Researcher: The target is a protein adenylyltransferase from Enterobacterales, possibly just one domain: MKRPILECHKALFGHIYDWAGEYRNHPVVVGDKERPTMEHNEVKKSLKACLRGCTKKELSKINSKAELVHKLTTLHAEIAWIHPFQDGNGRSIRLFLQIVATTMGYEFDMEKLDGDVRNKRAYHYAVRRAIHDSNRNLIALISRAIKEL

The starting antibody Fv is: VH: QVQLLESGGKLVKPGGSLRLSCAASGFTFSSYDMIWIRQAPGKGLEWISYISSSGSTIIYADSLMGRFTISRDNAKNSLYLQMNSLRTEDTAVYYCARDDDGILGRRYDEYGYSHWGQGTLVTVSS VL: DIVMTQSPLSLPVTPGEPASISCRSSQSLYEPGIPPFLEWYLQKPGQSPQLLIYLVSNRASGVPDRFSGSGSGTDFTLKISRVEAEDAGVYYCMQLFKNPGTFGGGTKVEIK

Computed backbone of the complex, before any changes:
Amino acid sequence: MKRPILECHKALFGHIYDWAGEYRNHPVVVGDKERPTMEHNEVKKSLKACLRGCTKKELSKINSKAELVHKLTTLHAEIAWIHPFQDGNGRSIRLFLQIVATTMGYEFDMEKLDGDVRNKRAYHYAVRRAIHDSNRNLIALISRAIKEL
Amino acid sequence: QVQLLESGGKLVKPGGSLRLSCAASGFTFSSYDMIWIRQAPGKGLEWISYISSSGSTIIYADSLMGRFTISRDNAKNSLYLQMNSLRTEDTAVYYCARDDDGILGRRYDEYGYSHWGQGTLVTVSS
Amino acid sequence: DIVMTQSPLSLPVTPGEPASISCRSSQSLYEPGIPPFLEWYLQKPGQSPQLLIYLVSNRASGVPDRFSGSGSGTDFTLKISRVEAEDAGVYYCMQLFKNPGTFGGGTKVEIK
């Protein structure tokens, strides 16, 4: 499968949106202050570059939980920055990372990321930090959320 | 413009029940967690209940002892608080507020409750 | 529940003078990987509360730079460098570091 994040979005939203599984083709803004996202013409190219690190060959180079956590953290921050869909980005990213972790022999417990209000606030903060200055918080959260099967 | 408008506050007798509403406009209601906060006359603020954007996570302050139920209807952009077995100490102005912890992604977030309604007064008295 | 204790309960201030308000939590608001969700609110007479400070030290949009927050662990402080008449009201700290959220008891700032 060459477009795994699109397949995640399609699986989650295919019965709700006609555009499920399609990259946005227009600018979107986020939040009350109309903050910009990645230019829509760059989304497909940027995701292709990001996902080259998720091939079977690249994943086979990961030899420890710590290396997997770093990979998942980087993927999360990069895809969140790209913001590929009109809606459903967070759930699509989480499903995709859960699939990657499972492929590597790990369980990813999403409840530890967004299962209550404190965890959800900490998780959102960690993703924003990872996009802009430091992935340290997100590494800590993902490390607690995954375990060997 | 974000607006929150509480309604339903009135005088009720002890042991009675009352349902408060909070009408939301000017933002995507279904994307935000919501909070009820109350303030007894002449007293401080009391955090009382939280509901996540989907309604799947609900938290109550221990002081409520299971007497209140928070709910939301995302199709109607409305938040509710069902209050049962009311006591005189439940007399307060009840505020709804939006949790500004927002959309995952590029958001530079202000955390906290930046948007409050005007409040609705509940009086519990014989 | 985390108990938030504020001091003083009442703070009369002459315009132009500094003010300092303390908030102490019954448990540390520190955990690795978890930011300290500690906020300050002002309720002016007859109004709904308004957010002043979030994450200990960040001013909310539109809040003047005479307001500053600081602290860590269990001890937190709100400072107003030069109080103005419009700053009168009741100040509350609040935590959402652990469920359920809890407010401090409030500090009434009065202009003398």
């Amino acid at each position: 499968m060459k477009r795994p994040i699109l397949e995640c979005h399609k699986a989650l939203f295919g019965h709700i949106y006609d555009w499920a599984g399609e990259y946005r083709n227009h600018p979107v803004v986020v939040g009350d202050k109309e903050r910009p996202t990645m230019e829509h013409n760059e989304v497909k190219k940027s995701l292709k570059a990001c996902l080259r690190g998720c091939t079977k060959k690249e994943l086979s180079k990961i030899n420890s939980k710590a290396e997997l956590v770093h990979k998942l953290t980087t993927l999360h921050a990069e895809i969140a920055w790209i913001h590929p869909f009109q809606d459903g980005n967070g759930r699509s990213i989480r499903l995709f990372l859960q699939i990657v972790a499972t492929t590597m022999g790990y369980e990813f417990d999403m409840e530890k990321l967004d299962g209550d209000v404190r965890n959800k606030r900490a998780y959102h903060y960690a993703v924003r930090r990872a996009i802009h200055d430091s992935n340290r918080n997100l590494i800590a959260l993902i490390s607690r959320a995954i375990k060997e099967l | 413009q974000v607006q929150l408008l509480e309604s339903g506050g009135k005088l009720v007798k002890p042991g009675g029940s009352l349902r408060l509403s909070c009408a939301a406009s000017g933002f995507t209601f279904s994307s935000y967690d919501m909070i009820w906060i109350r303030q007894a006359p002449g007293k401080g603020l009391e955090w009382i209940s939280y509901i996540s954007s989907s309604g799947s996570t609900i938290i109550y302050a221990d002081s409520l002892m299971g007497r209140f139920t928070i709910s939301r209807d995302n199709a109607k952009n409305s938040l509710y608080l069902q209050m049962n077995s009311l006591r005189t100490e439940d007399t307060a102005v009840y505020y709804c507020a939006r949790d500004d912890d927002g959309i995952l992604g590029r958001r530079y977030d202000e955390y906290g409750y930046s948007h409050w309604g005007q409040g609705t007064l509940v009086t519990v008295s014989s | 529940d985390i108990v938030m204790t504020q001091s003083p309960l009442s703070l009369p201030v002459t315009p132009g003078e500094p003010a300092s308000i303390s908030c102490r939590s019954s448990q540390s608001l520190y955990e690795p990987g978890i930011p300290p969700f500690l906020e300050w609110y002002l309720q002016k007479p007859g109004q709904s509360p308004q957010l002043l400070i979030y994450l200990v030290s960040n001013r909310a949009s539109g809040v003047p730079d005479r307001f500053s927050g600081s602290g860590s662990g269990t001890d937190f402080t709100l400072k107003i460098s030069r109080v103005e008449a419009e700053d009168a009201g009741v100040y509350y700290c609040m935590q959402l570091f652990k469920n359920p959220g809890t407010f401090g008891g409030g500090t009434k700032v009065e202009i003398k």

Where does it sit?

Modeller: Mainly on a helical, arginine-rich surface spanning target residues V117 to R128. Heavy-chain CDR-H3 also reaches the target loop around V30, while light-chain CDR-L1 extends to N137 and R144. Antibody residues carry HC or LC, target residues have no prefix, and numbering is sequential along each chain. All structures and binding effects here are computed and would need experiments to confirm them.

Researcher: What does the first trial, LC F97P/K98N, do?

Modeller: Predicted binding is weaker. Both original CDR-L3 residues only graze R118, and the variant cannot be placed reliably. Such light contacts explain little, though proline might distort the loop. The starting design remains the running best.

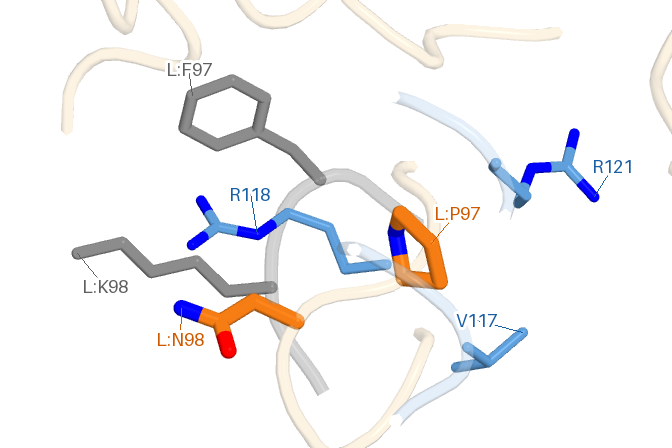
LC F97P/K98N overlaid on the earlier pose near V117, R118 and R121, with old side chains gray, new ones orange and target residues blue. Each close-up shows one of several predicted models, with close polar atoms joined by dashes; the discussion ignores those that don't recur across predictions.

Researcher: What about LC G33F?

Modeller: It gives a large predicted gain and becomes the running best. The CDR-L1 glycine offers only a backbone hydrogen bond to N137. Phenylalanine keeps that bond and lies against R136, N137 and A140. Covering this patch with a ring probably outweighs the packing that HC D109 and HC Y111 lose against R128.

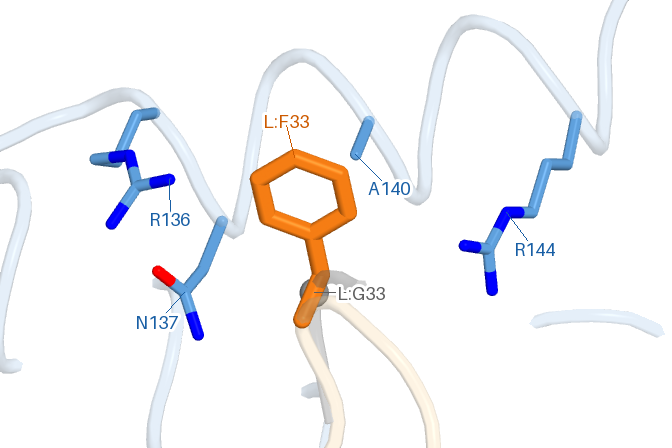
LC G33F with R136, N137, A140 and R144.

Researcher: And HC Y32H/R107Q?

Modeller: Predicted binding is essentially unchanged, so neither is kept. HC position 32 loses its faint contact with G31 and D32. In CDR-H3, glutamine removes a positive charge near R35, trading contacts with R35 and W81 for V30, G31 and R128. Any relief may be offset as HC D100 approaches the similarly charged D32.

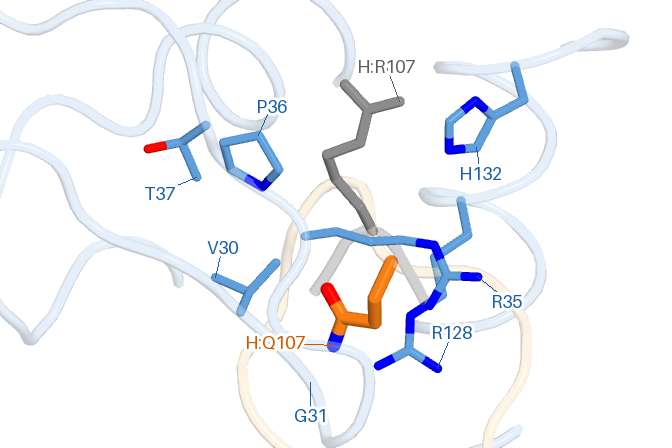
HC R107Q with surrounding residues including V30, G31, R35 and R128.

Researcher: How does HC Y111R fare?

Modeller: The predicted effect is strongly negative. This CDR-H3 tyrosine rests against R121 and Y125 and hydrogen-bonds to R128 and the Y125 backbone. Arginine holds no lasting contact. It probably fails to replace the ring's fit, and it brings positive charge between target arginines.

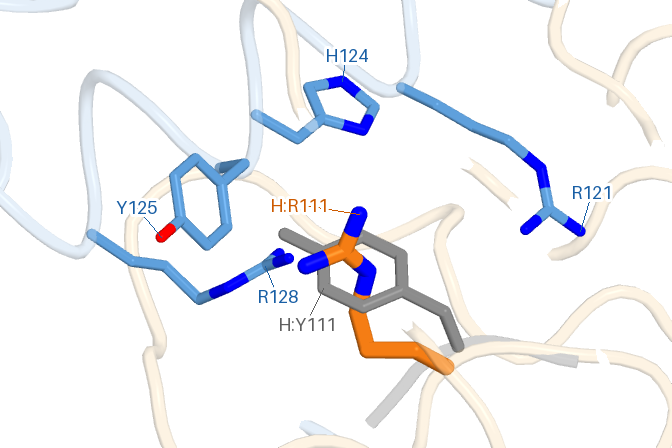
HC Y111R with R121, H124, Y125 and R128.

Researcher: What happens with HC Y32I?

Modeller: It is predicted to diminish binding sharply, leaving no dependable pose. The tyrosine's slight contact with G31 and D32 doesn't explain that. Since histidine is tolerated alongside HC R107Q, a flat ring here may help support the antibody's own loops.

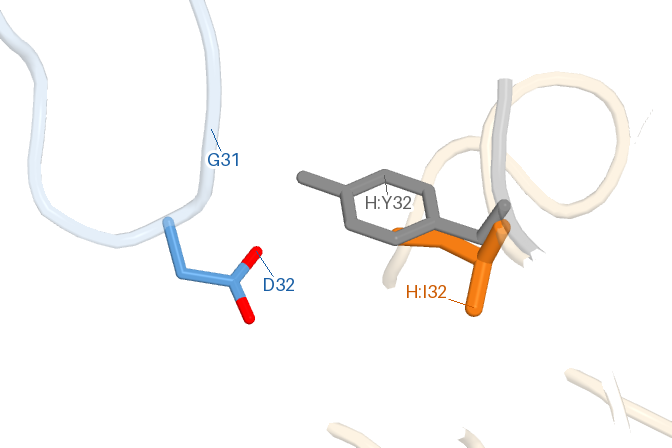
HC Y32I with G31 and D32.

Researcher: How about HC D109P/E110N with LC F37V?

Modeller: That brings a large predicted loss, with no reliable placement. In the running best, the two CDR-H3 acids contribute little direct contact, while LC F37 in CDR-L1 presses against R121 and A122. Shrinking that ring, removing negative charge or constraining the backbone could each be responsible.

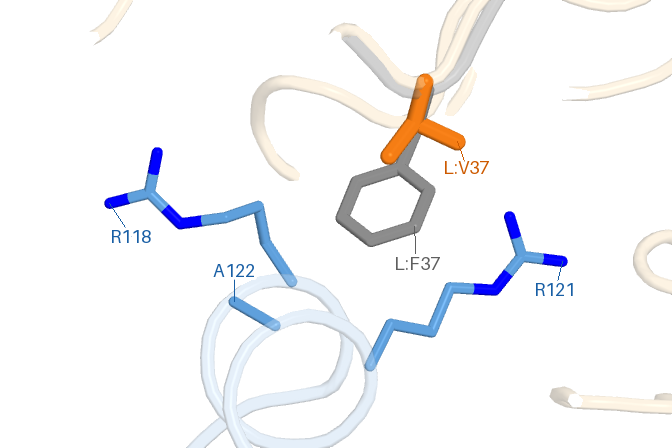
LC F37V overlaid on the earlier pose near R118, R121 and A122.

Researcher: And HC D109M alone?

Modeller: The predicted effect is neutral, and the running best stands. Aspartate just brushes R128, whereas methionine lies along Y125, R128 and R129. Meanwhile HC D101 loses its packing against R121, so the added contact may simply be a trade.

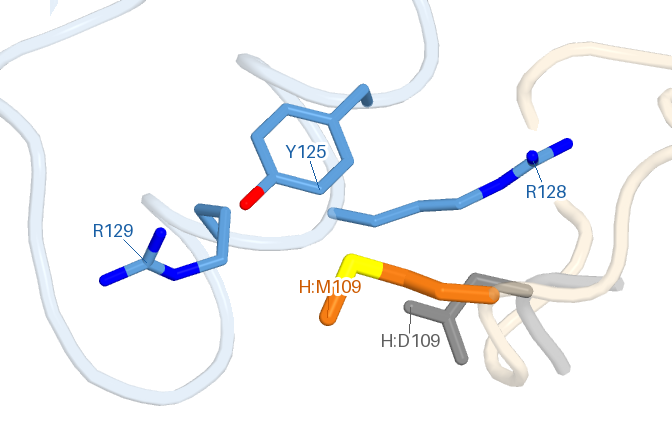
HC D109M with Y125, R128 and R129.

Researcher: What does LC F37Y do?

Modeller: Predicted binding is much weaker, and the pose becomes uncertain. Tyrosine adds only a hydroxyl to the ring that meets R121 and A122. The spot may lack room or a partner for that polar group. The valine variant is also consistent with a need for a close fit, though it carries other mutations.

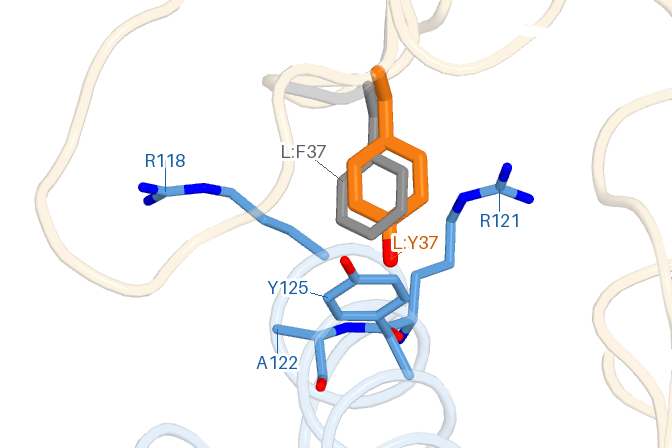
LC F37Y with R118, R121, A122 and Y125.

Researcher: What about HC G102L/R106S with LC P32E?

Modeller: The combination is predicted to boost binding and becomes the running best. In CDR-H3, HC G102 hardly reaches H124, while its leucine replacement makes a backbone hydrogen bond to R128. HC R106 touches V30 but sits near the positive R128. Serine removes that charge and hydrogen-bonds to R35 and, through its backbone, H132. LC position 32 exchanges a backbone bond to R144 for marginal contact with R136 and R144. A more negative binder plausibly suits these arginines, but no single mutation can take the credit.

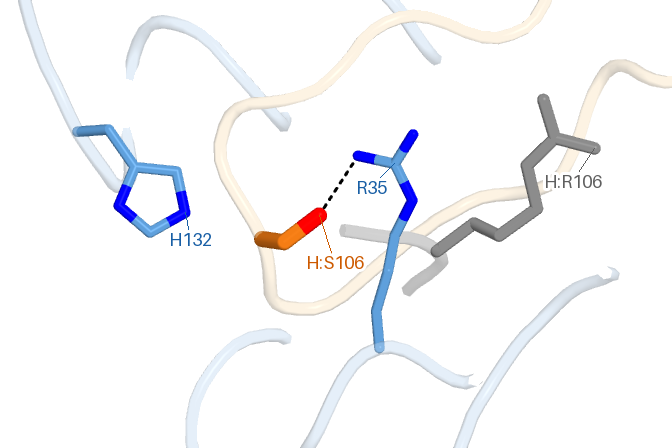
HC R106S near R35 and H132, with the old binder overlaid on the new pose.

Researcher: And HC I59R/S106L/Y111Q?

Modeller: The result is a predicted loss. HC position 59 in CDR-H2 swaps nonpolar contact with V117 for a hydrogen bond to the G115 backbone. HC L106 still meets R35 but loses serine's bond to H132. HC Q111 only skims R121 and R128, and HC D109 loses salt bridges to R128 and R129. Removing the tyrosine is a likely contributor, given the HC Y111R result.

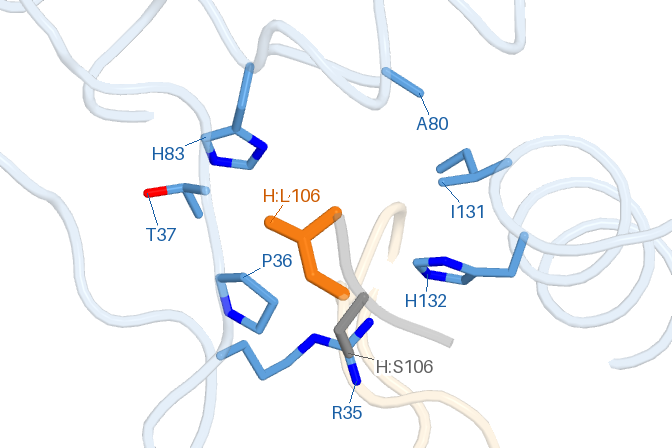
HC S106L with surrounding residues including R35, I131 and H132.

Researcher: How does HC T57I/D101N/L104M fare?

Modeller: Predicted binding falls steeply, and no trustworthy pose emerges. Beforehand, HC T57 in CDR-H2 grazes D114 through D116, and HC L104 touches V30. HC D101 nestles against R121 and H124, hydrogen-bonding to H124 and pairing with R128. Asparagine cannot form that salt bridge, making it a suspect, but its effect isn't isolated.

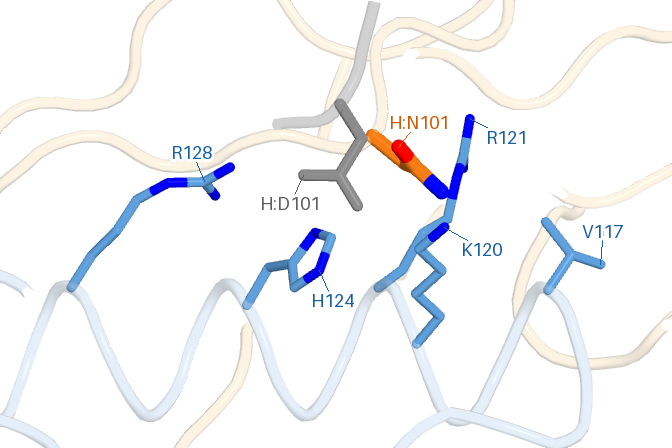
HC D101N overlaid on the earlier pose near K120, R121, H124 and R128.

Researcher: What happens with HC I103F and LC N99S?

Modeller: The predicted effect is positive, making this the running best. The CDR-H3 isoleucine contacts Y123 and H124, whereas phenylalanine reaches into a pocket lined by H76, A80, N89, G90, I93, H124 and V127. In CDR-L3, serine turns simple contact with D116 into a hydrogen bond. LC E32 gains a salt bridge to R136, while HC D101 loses its bridge to R128. Pocket filling is an attractive explanation, though either mutation could contribute.

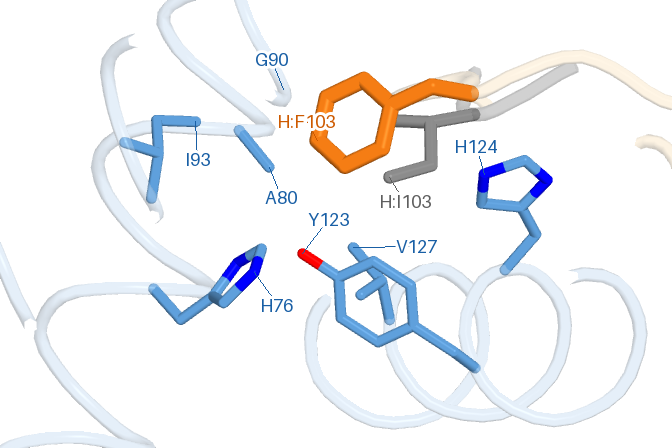
HC I103F with pocket residues including H76, A80, I93, H124 and V127.

Researcher: And HC E110P?

Modeller: Predicted binding holds about level, so the glutamate stays. It pairs with R35 but also lies near the negative D32, while proline makes no persistent contact. HC R98 loses its bridge to D32 as well, and HC D100 no longer crowds that acid. Lost attraction and relieved repulsion may cancel.

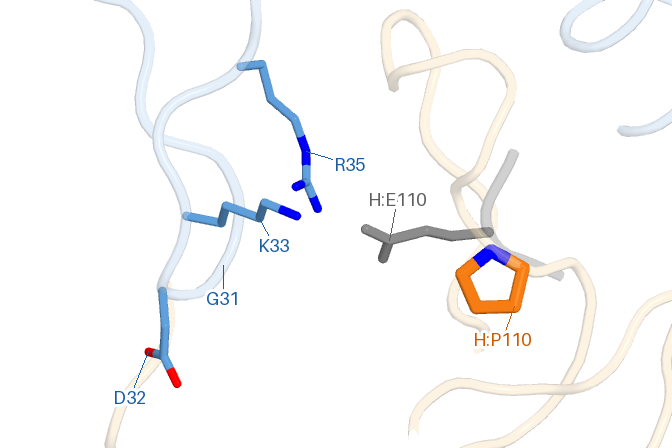
HC E110P with G31, D32, K33 and R35.

Researcher: What about HC R107P with LC I34V?

Modeller: Together they are predicted to diminish binding. Proline touches Y125, R128, R129 and H132, but lacks arginine's backbone hydrogen bond to H132. HC G105 also loses its bond to H132, and HC D101 replaces HC D109 in pairing with R128. In CDR-L1, the shorter valine keeps R118 but loses A122. Either the rearranged CDR-H3 contacts or the thinner light-chain packing could be the cause.

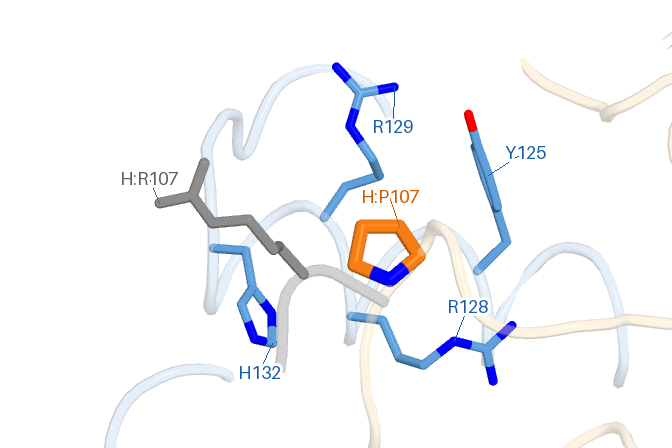
HC R107P near Y125, R128, R129 and H132, with the old binder overlaid on the new pose.

Researcher: Which design comes out best overall?

Modeller: The one carrying HC G102L/I103F/R106S and LC P32E/G33F/N99S. Its predicted binding is far stronger than the start's, and its interface is confidently modelled: VH: QVQLLESGGKLVKPGGSLRLSCAASGFTFSSYDMIWIRQAPGKGLEWISYISSSGSTIIYADSLMGRFTISRDNAKNSLYLQMNSLRTEDTAVYYCARDDDLFLGSRYDEYGYSHWGQGTLVTVSS VL: DIVMTQSPLSLPVTPGEPASISCRSSQSLYEEFIPPFLEWYLQKPGQSPQLLIYLVSNRASGVPDRFSGSGSGTDFTLKISRVEAEDAGVYYCMQLFKSPGTFGGGTKVEIK

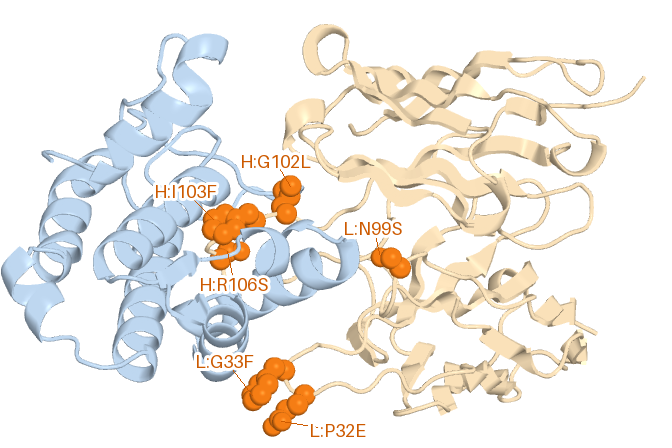
The final complex, with the target pale blue, the binder pale orange and mutated side chains as orange spheres.

Researcher: So what does this target want from a binder?

Modeller: The predictions favor well-fitted aromatic rings surrounded by acidic side chains. Single mutations give the clearest support to phenylalanine at LC 33 against R136, N137 and A140, phenylalanine at LC 37 against R121 and A122, and tyrosine at HC 111 beside Y125. Combined mutations support phenylalanine in the pocket at HC 103 and small polar serines at HC 106 and LC 99.

In the modelled interface, HC D33 pairs with K120, HC D99 and LC E39 with R121, LC E31 with R118 and R144, and LC E32 with R136. HC D101 holds H124, while HC Y50, HC I59 and LC L96 cover V117 with nonpolar surface. HC 109 and HC 110 appear more forgiving.

The predictions argue against arginine at HC 111, an added hydroxyl at LC 37 and isoleucine at HC 32, whose ring seems to matter despite scarcely meeting the target.